# Side-chain preferences of a nanobody against a Pedobacter response regulatory domain

An exposed helix that mixes acidic and hydrophobic side chains poses a chemical problem: a binder must cover the nonpolar surface without leaving nearby carboxylates short of water or polar partners. Such a helix, with an adjoining loop and strand, formed the site examined here on a response regulatory domain-containing protein from Pedobacter.

Target sequence: MGKKICLLEDDEGIREIIEMILTDEQYEVYGFSNIKDFMAFKDKGKQDLYLLDVRLPDGNGLLVCDDLKNDEATKKIPIMMMSAHAGLNEMKRNCKAEDFIAKPFDIFDLLKKVDYHLTNPH

Starting nanobody (VHH, 122 residues): EVQLVESGGGLVQPGGSLRLSCAASGFTFSSHPMSWVRQAPGKGLEWIGRISTDGSTKYNPSLKSLVTISRDNSKNTLYLQMNSLRAEDTATYYCARLLPPGTPRISKNRIWGQGTTVTVSS

Predicted structure:
């Protein structure tokens, strides 16, 4: 309880759904619709988990993942990438994120993966 | 205590129409944007749309022609009108209270109800 999750997802509907699900599970959720606002967020190092969409209006979420993994303040924070089904296998082979979820996603699968990474930190 | 109670679900034939209601209590209904989401059996959540405090709406593009969201602030009630229903519209439908953009997201500011079930069958 009180775990902090940072969400980077440009689709308002998907972002609202994820925020509702995770807030109902008592997580604190910080949602952003673009990379610019995400990069301006000063508490990135204080998060317990990242949920990042790959495709964003102002860039590639895989590069955001790389930036987070190369920063001392954030490199140990688990990252889950969210992607449309196409290209998922290539992403899994080429990305250092701890987990991946395809869109559209199953609620229980999302909750299970989030809980797993929050209770089994690296 | 904040509560959202959905109603109006049931069995309907393909091509039929149905209006769902969401009764709100325990908060100032007129001050919150509201949303509808649904979940078909064995599927993930799907965002239907939202309505702002001023009555303006935004819809999931794939559902835009089938649904209309409205609100009656004097009755603390949110509505979902559905037309030309198909078997794939069989789902549990939930209403949710939303947060204004840019508001710090904490666990008690976003809620959804227990849902009402719609079955579209011949």
């Amino acid at each position: 309880m009180g775990k902090k999750i940072c969400l980077l997802e440009d689709d308002e509907g998907i972002r609202e759904i994820i925020e509702m699900i995770l807030t109902d599970e008592q997580y604190e959720v910080y949602g952003f619709s673009n990379i610019k606002d995400f990069m301006a967020f000063k508490d990135k190092g204080k998060q317990d988990l990242y949920l990042l969409d790959v495709r964003l209006p102002d860039g590639n979420g895989l590069l955001v993942c790389d930036d987070l993994k190369n920063d001392e303040a954030t490199k140990k924070i688990p990252i889950m990438m969210m992607s449309a089904h196409a290209g998922l296998n290539e992403m899994k082979r080429n990305c250092k994120a701890e987990d991946f979820i395809a869109k559209p996603f199953d609620i229980f699968d999302l909750l299970k993966k989030v809980d797993y990474h929050l209770t089994n930190p690296h | 205590e904040v509560q959202l109670v959905e109603s109006g679900g049931g069995l309907v034939q393909p091509g039929g129409s149905l209006r769902l209601s969401c009764a709100a209590s325990g908060f100032t209904f007129s001050s919150h944007p509201m949303s509808w989401v649904r979940q078909a059996p064995g599927k993930g959540l799907e965002w239907i749309g939202r309505i702002s405090t001023d009555g303006s709406t935004k819809y999931n593009p794939s559902l835009k022609s089938l649904v209309t969201i409205s609100r009656d602030n004097s009755k603390n009630t949110l509505y979902l009108q559905m037309n030309s229903l198909r078997a794939e519209d069989t789902a549990t439908y939930y209403c949710a209270r939303l947060l204004p953009p840019g508001t710090p997201r904490i666990s008690k500011n976003r809620i959804w109800g227990q849902g009402t079930t719609v079955t579209v069958s011949s």

Binding was never measured; all structures and outcomes came from computational prediction. In each round, a script made one substitution in the running best, and the variant was ranked against that design. Residues are numbered sequentially along each chain, without an antibody numbering scheme, and all substitutions refer to the binder.

## The CDR3 loop

In round 1, the P104->S variant was predicted to bind less tightly than the starting design. Binder P104, in CDR3, had made no consistent contact with the target, and the serine variant could not be placed reliably. Proline restricts the backbone and may have helped shape the loop, but the contacts offered no explanation. The starting design remained the running best.

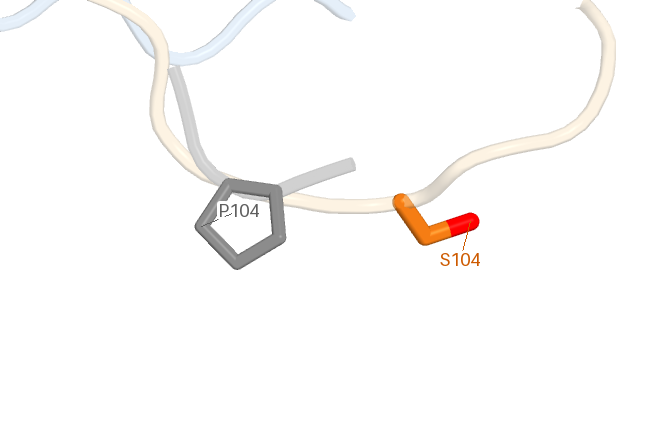
P104->S, overlaid on the earlier pose, with the old side chain gray and the new one orange; target residues, blue in other close-ups, are too distant to appear. In every panel, a dashed line is a polar contact in that particular model; the text follows the consensus of the predictions, so the two can differ.

When P101->L was made in round 2, predicted affinity climbed. The CDR3 proline had lacked a stable target partner, whereas leucine packed against target R15. Arginine carries a run of methylene groups beneath its charged tip, and the longer leucine plausibly used this nonpolar surface. L101 was carried forward.

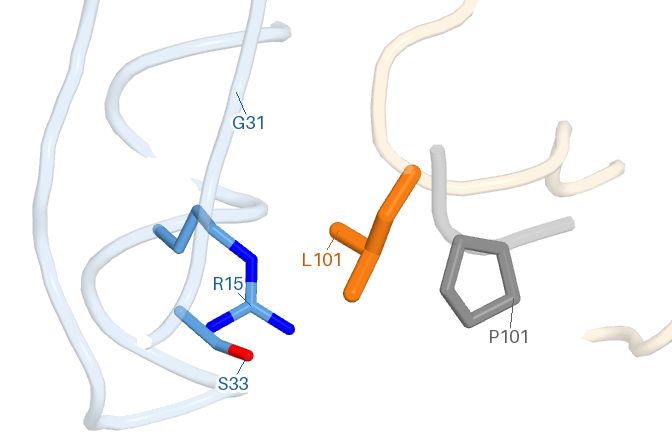
P101->L, with the previous binder overlaid on the new pose beside target R15, G31 and S33.

I106->N, applied in round 3, yielded a much tighter binder in the model. Isoleucine at this CDR3 position had only grazed target T23 and E28, and asparagine remained just as peripheral while also brushing Y27. The clearer change lay elsewhere: binder R110 gained a salt bridge to target E16 and packing against T23. A polar residue may have suited this lightly buried position and let the loop settle differently, although its own contacts did not explain so large a gain. The P101->L/I106->N design became the running best.

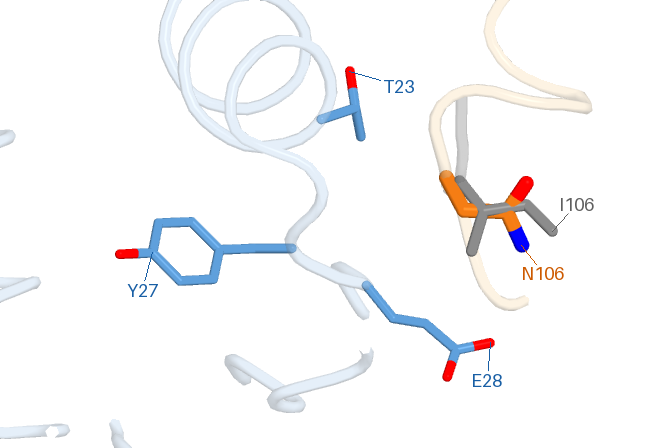
I106->N near target T23, Y27 and E28.

## Polar contacts from CDR1 and CDR3

Bearing S35->H in round 4, the binder was predicted to bind far less strongly. In the running best, S35 of CDR1 formed a hydrogen bond with E16 on the target helix. With histidine, no dependable binding orientation emerged. The imidazole ring was probably too bulky for a space that accommodated a small hydroxyl group, and serine was retained.

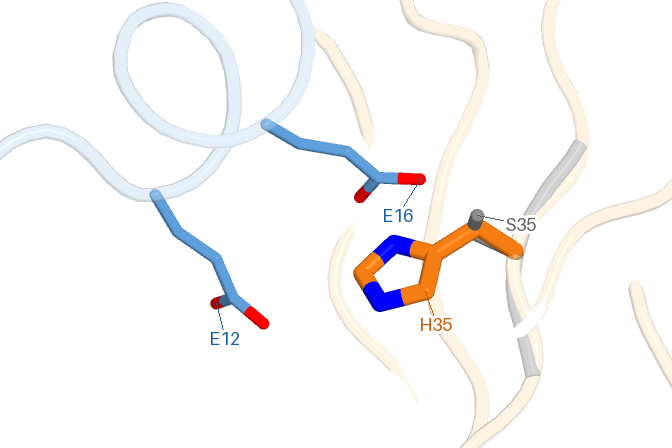
S35->H, superimposed on the earlier pose, with target E12 and E16.

With S107->T in round 5, modelled binding suffered. Binder S107 in CDR3 had hydrogen-bonded to Q26 in the target loop, whereas threonine merely rested against it. The salt bridge from binder R110 to target E16 also disappeared. Threonine keeps a hydroxyl, so its added methyl group may have turned that hydroxyl away from its partner. The substitution was dropped.

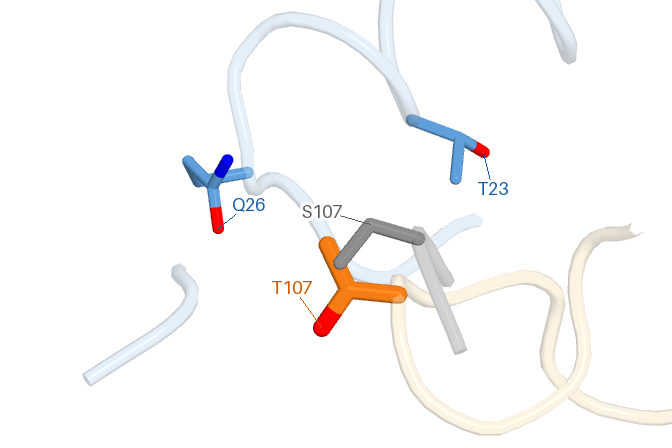
S107->T beside target T23 and Q26.

For S35->G in round 6, the computed verdict was unfavorable. Removing the side chain eliminated the hydrogen bond to target E16 and left no persistent contact at this position. Binder framework residue W47 lost its own hydrogen bond to E16 as well. Small size alone was therefore insufficient, and the serine hydroxyl may have helped hold the glutamate where tryptophan could also reach it. S35 stayed.

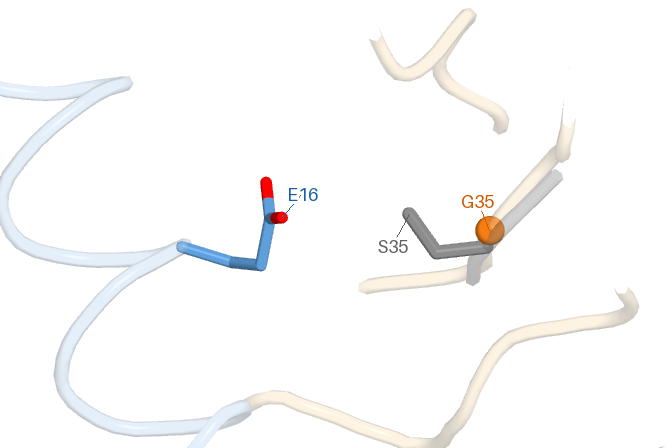
S35->G opposite target E16.

## CDR3 along the target strand

In round 7, the T103->F variant was expected to bind less tightly than the running best. Threonine had made only glancing contact with target V29 and Y30, and phenylalanine skimmed V29 alone. Binder N106 gained packing against target E28, while binder R110 lost its salt bridge to E16. The aromatic ring apparently added hydrophobic bulk without finding a surface to cover, and it was not kept.

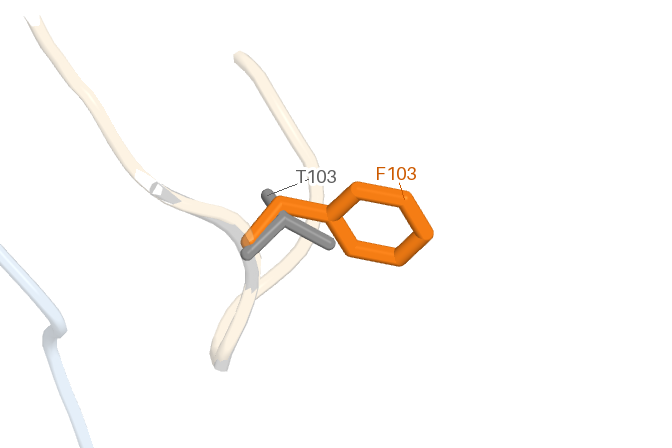
T103->F, with no target residue near enough to be drawn.

When G102->L was made in round 8, predicted affinity fell sharply. Binder G102 had formed a main-chain hydrogen bond with the backbone of target G31, and the leucine variant gave no trustworthy pose. Glycine permits close backbone approach and conformations that other residues adopt poorly, and either property could have mattered beside this strand. The running best was unchanged.

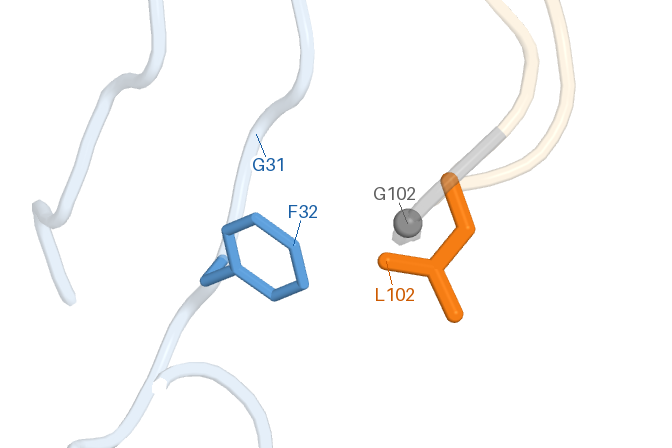
G102->L next to target G31 and F32.

L101->P, applied in round 9, yielded a far looser binder in the prediction. Restoring the starting proline exchanged leucine's contact with target R15 for packing against F32 and D37. Binder W112 gained a contact with target T23, but binder S107 lost its hydrogen bond to Q26, and binder R110 lost both its salt bridge to E16 and its packing against T23. These scattered changes suggested that proline had shifted the whole loop. The result agreed with round 2, now with N106 present, and leucine was retained.

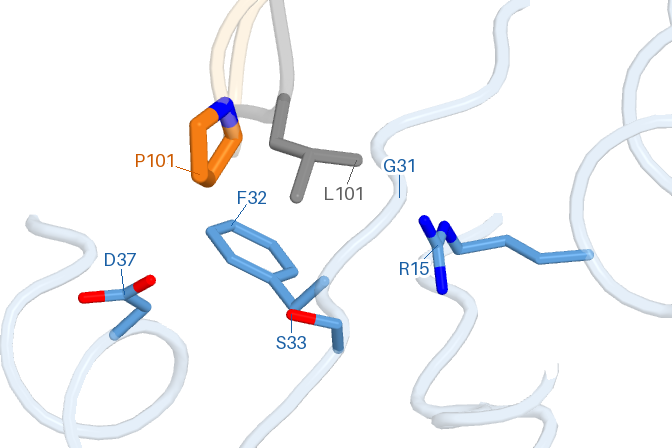
L101->P among target R15, G31, F32, S33 and D37.

## CDR2 and CDR1 at the helix glutamates

Bearing R50->N in round 10, the binder was computed to bind much less strongly. R50 in CDR2 had packed against target E12 and formed a salt bridge with it. Asparagine kept the packing and offered a neutral hydrogen bond instead. Binder W47 lost its hydrogen bond to target E16, while binder L101 gained contact with target G31. A short amide appeared to be a poor replacement for a long, positively charged side chain on this acidic surface, so R50 remained.

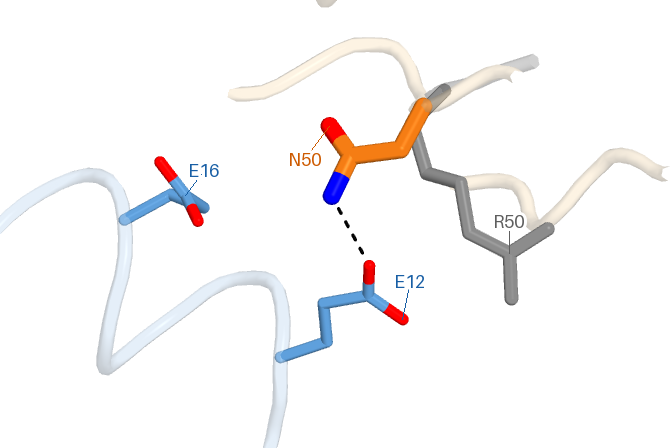
R50->N facing target E12 and E16.

In the case of S35->N, in round 11, predicted binding suffered greatly. Serine's hydrogen bond to target E16 had no identifiable replacement, because the variant could not be positioned with confidence. Asparagine can donate hydrogen bonds, but like histidine it is larger than serine. Both fared worse than glycine, suggesting that crowding this position cost more than leaving it empty. Serine was again kept.

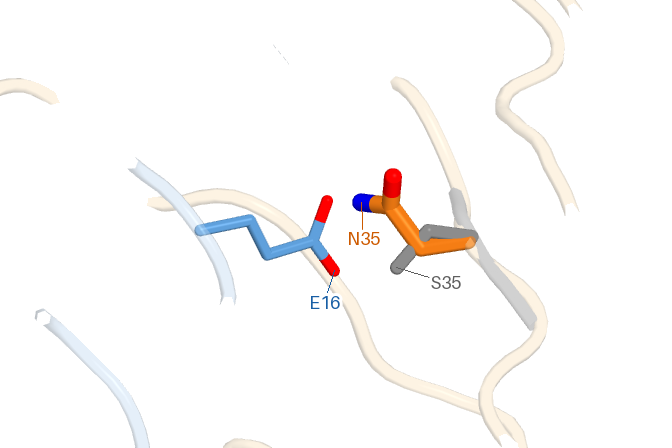
S35->N, overlaid on the earlier pose, with target E16.

For R50->L in round 12, the modelled verdict was strongly unfavorable. Leucine still lay against target E12 but could not pair with its charge. Binder L45 also lost contact with target I17, and binder R110 lost its salt bridge to E16. Both replacements of R50 had thus preserved packing while removing the charge, which pointed to the ion pair as arginine's main contribution. The variant was set aside.

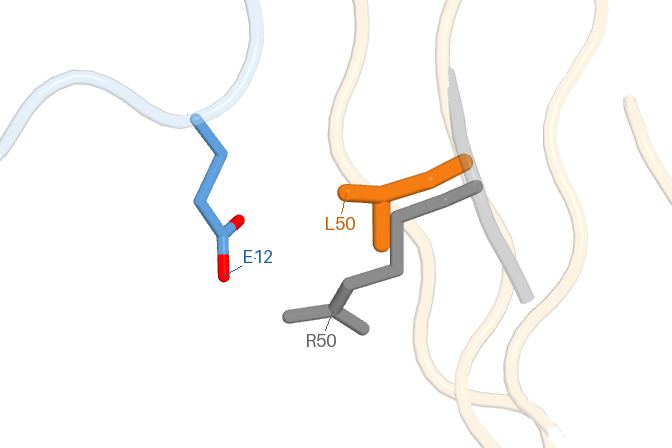
R50->L against target E12.

## CDR3 between strand and helix

In round 13, the G102->S variant was predicted to bind less tightly than the running best. The backbone hydrogen bond to target G31 was lost, and serine found no lasting contact of its own, although binder N106 gained packing against target E28. The penalty was smaller than with leucine, consistent with a confined position where even a small side chain interfered. Glycine was retained.

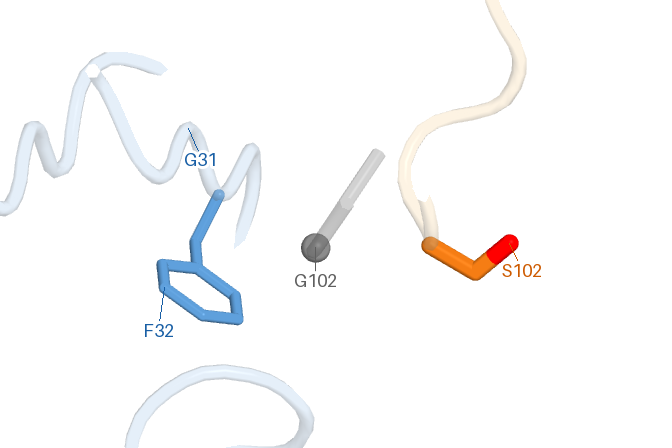
G102->S alongside target G31 and F32.

When P104->S was made in round 14, this time with L101 and N106 present, computed affinity slipped. In this background, proline packed against target E28 and Y30. Serine preserved both contacts and added a hydrogen bond to E28, yet binder R110 lost its salt bridge to target E16 and its packing against T23. As in round 1, the proline may have served to restrain the loop, a role that an extra hydrogen bond did not replace. P104 stayed.

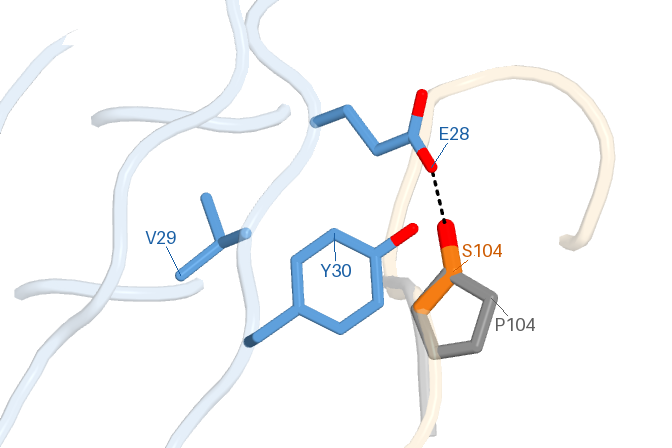
P104->S beside target E28, V29 and Y30.

R110->N, applied in round 15, yielded a tighter predicted binder. Arginine had stretched across target E16, M20 and T23, forming a salt bridge with E16. Asparagine contacted only T23, through packing and a new hydrogen bond. The salt bridge had vanished in several weaker variants, but this result cautioned against blaming their decline on that loss alone. A compact hydrogen bond may have been worth more than an ion pair from a flexible side chain, particularly as binder S35 and W47 already engaged E16. N110 was carried forward.

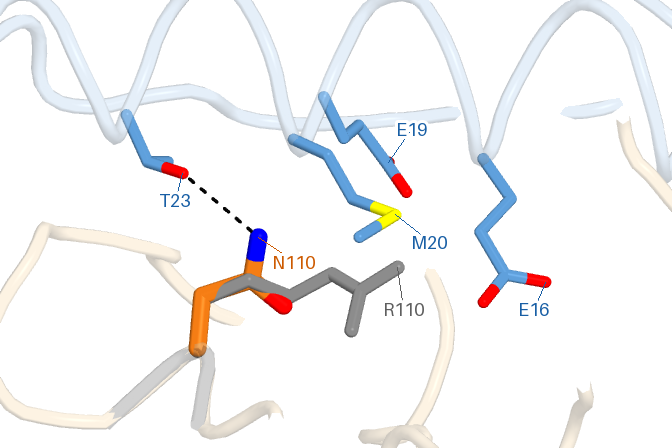
R110->N with target E16, E19, M20 and T23.

## The interface as a whole

The best design overall carried P101->L/I106->N/R110->N. It ranked far above the starting design in predicted binding, and its interface was modelled with confidence.

Final sequence: EVQLVESGGGLVQPGGSLRLSCAASGFTFSSHPMSWVRQAPGKGLEWIGRISTDGSTKYNPSLKSLVTISRDNSKNTLYLQMNSLRAEDTATYYCARLLPLGTPRNSKNNIWGQGTTVTVSS

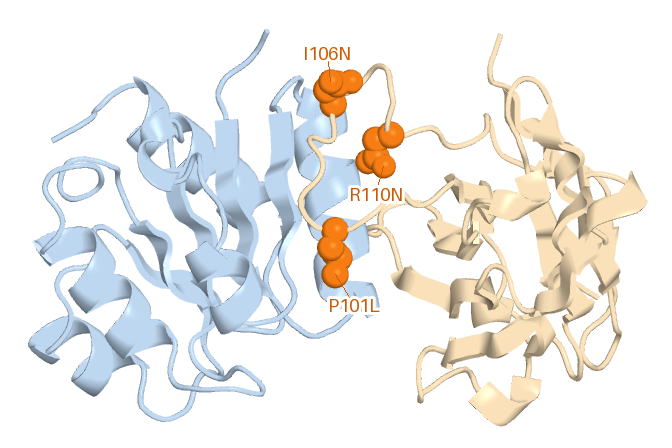
The final complex, with the target pale blue, the binder pale orange and the side chains of P101->L/I106->N/R110->N as orange spheres.

At the acidic side of the target helix, the predictions favored positive charge opposite E12, supplied by binder R50 and accompanied by K58. Opposite target E16 they favored the small hydroxyl of binder S35, alongside a hydrogen bond from W47. Binder R105 paired with target E19, while binder V37, L45, W47 and W112 together covered the hydrophobic I17 and M20. Of these binder positions, only 35 and 50 were varied, so the other roles rested on modelled contacts alone.

In CDR3, the predictions favored leucine at 101 against target R15, glycine at 102 for backbone pairing with G31, and proline at 104 over E28 and Y30. They also favored compact polar residues further along: asparagine at the peripheral position 106, serine at 107 for target Q26 and asparagine at 110 for target T23. They disfavored neutral replacements at 50, enlarging or removing the side chain at 35, proline at 101, added bulk at 102, 103 or 107, and exchanging the proline at 104 for a more flexible serine.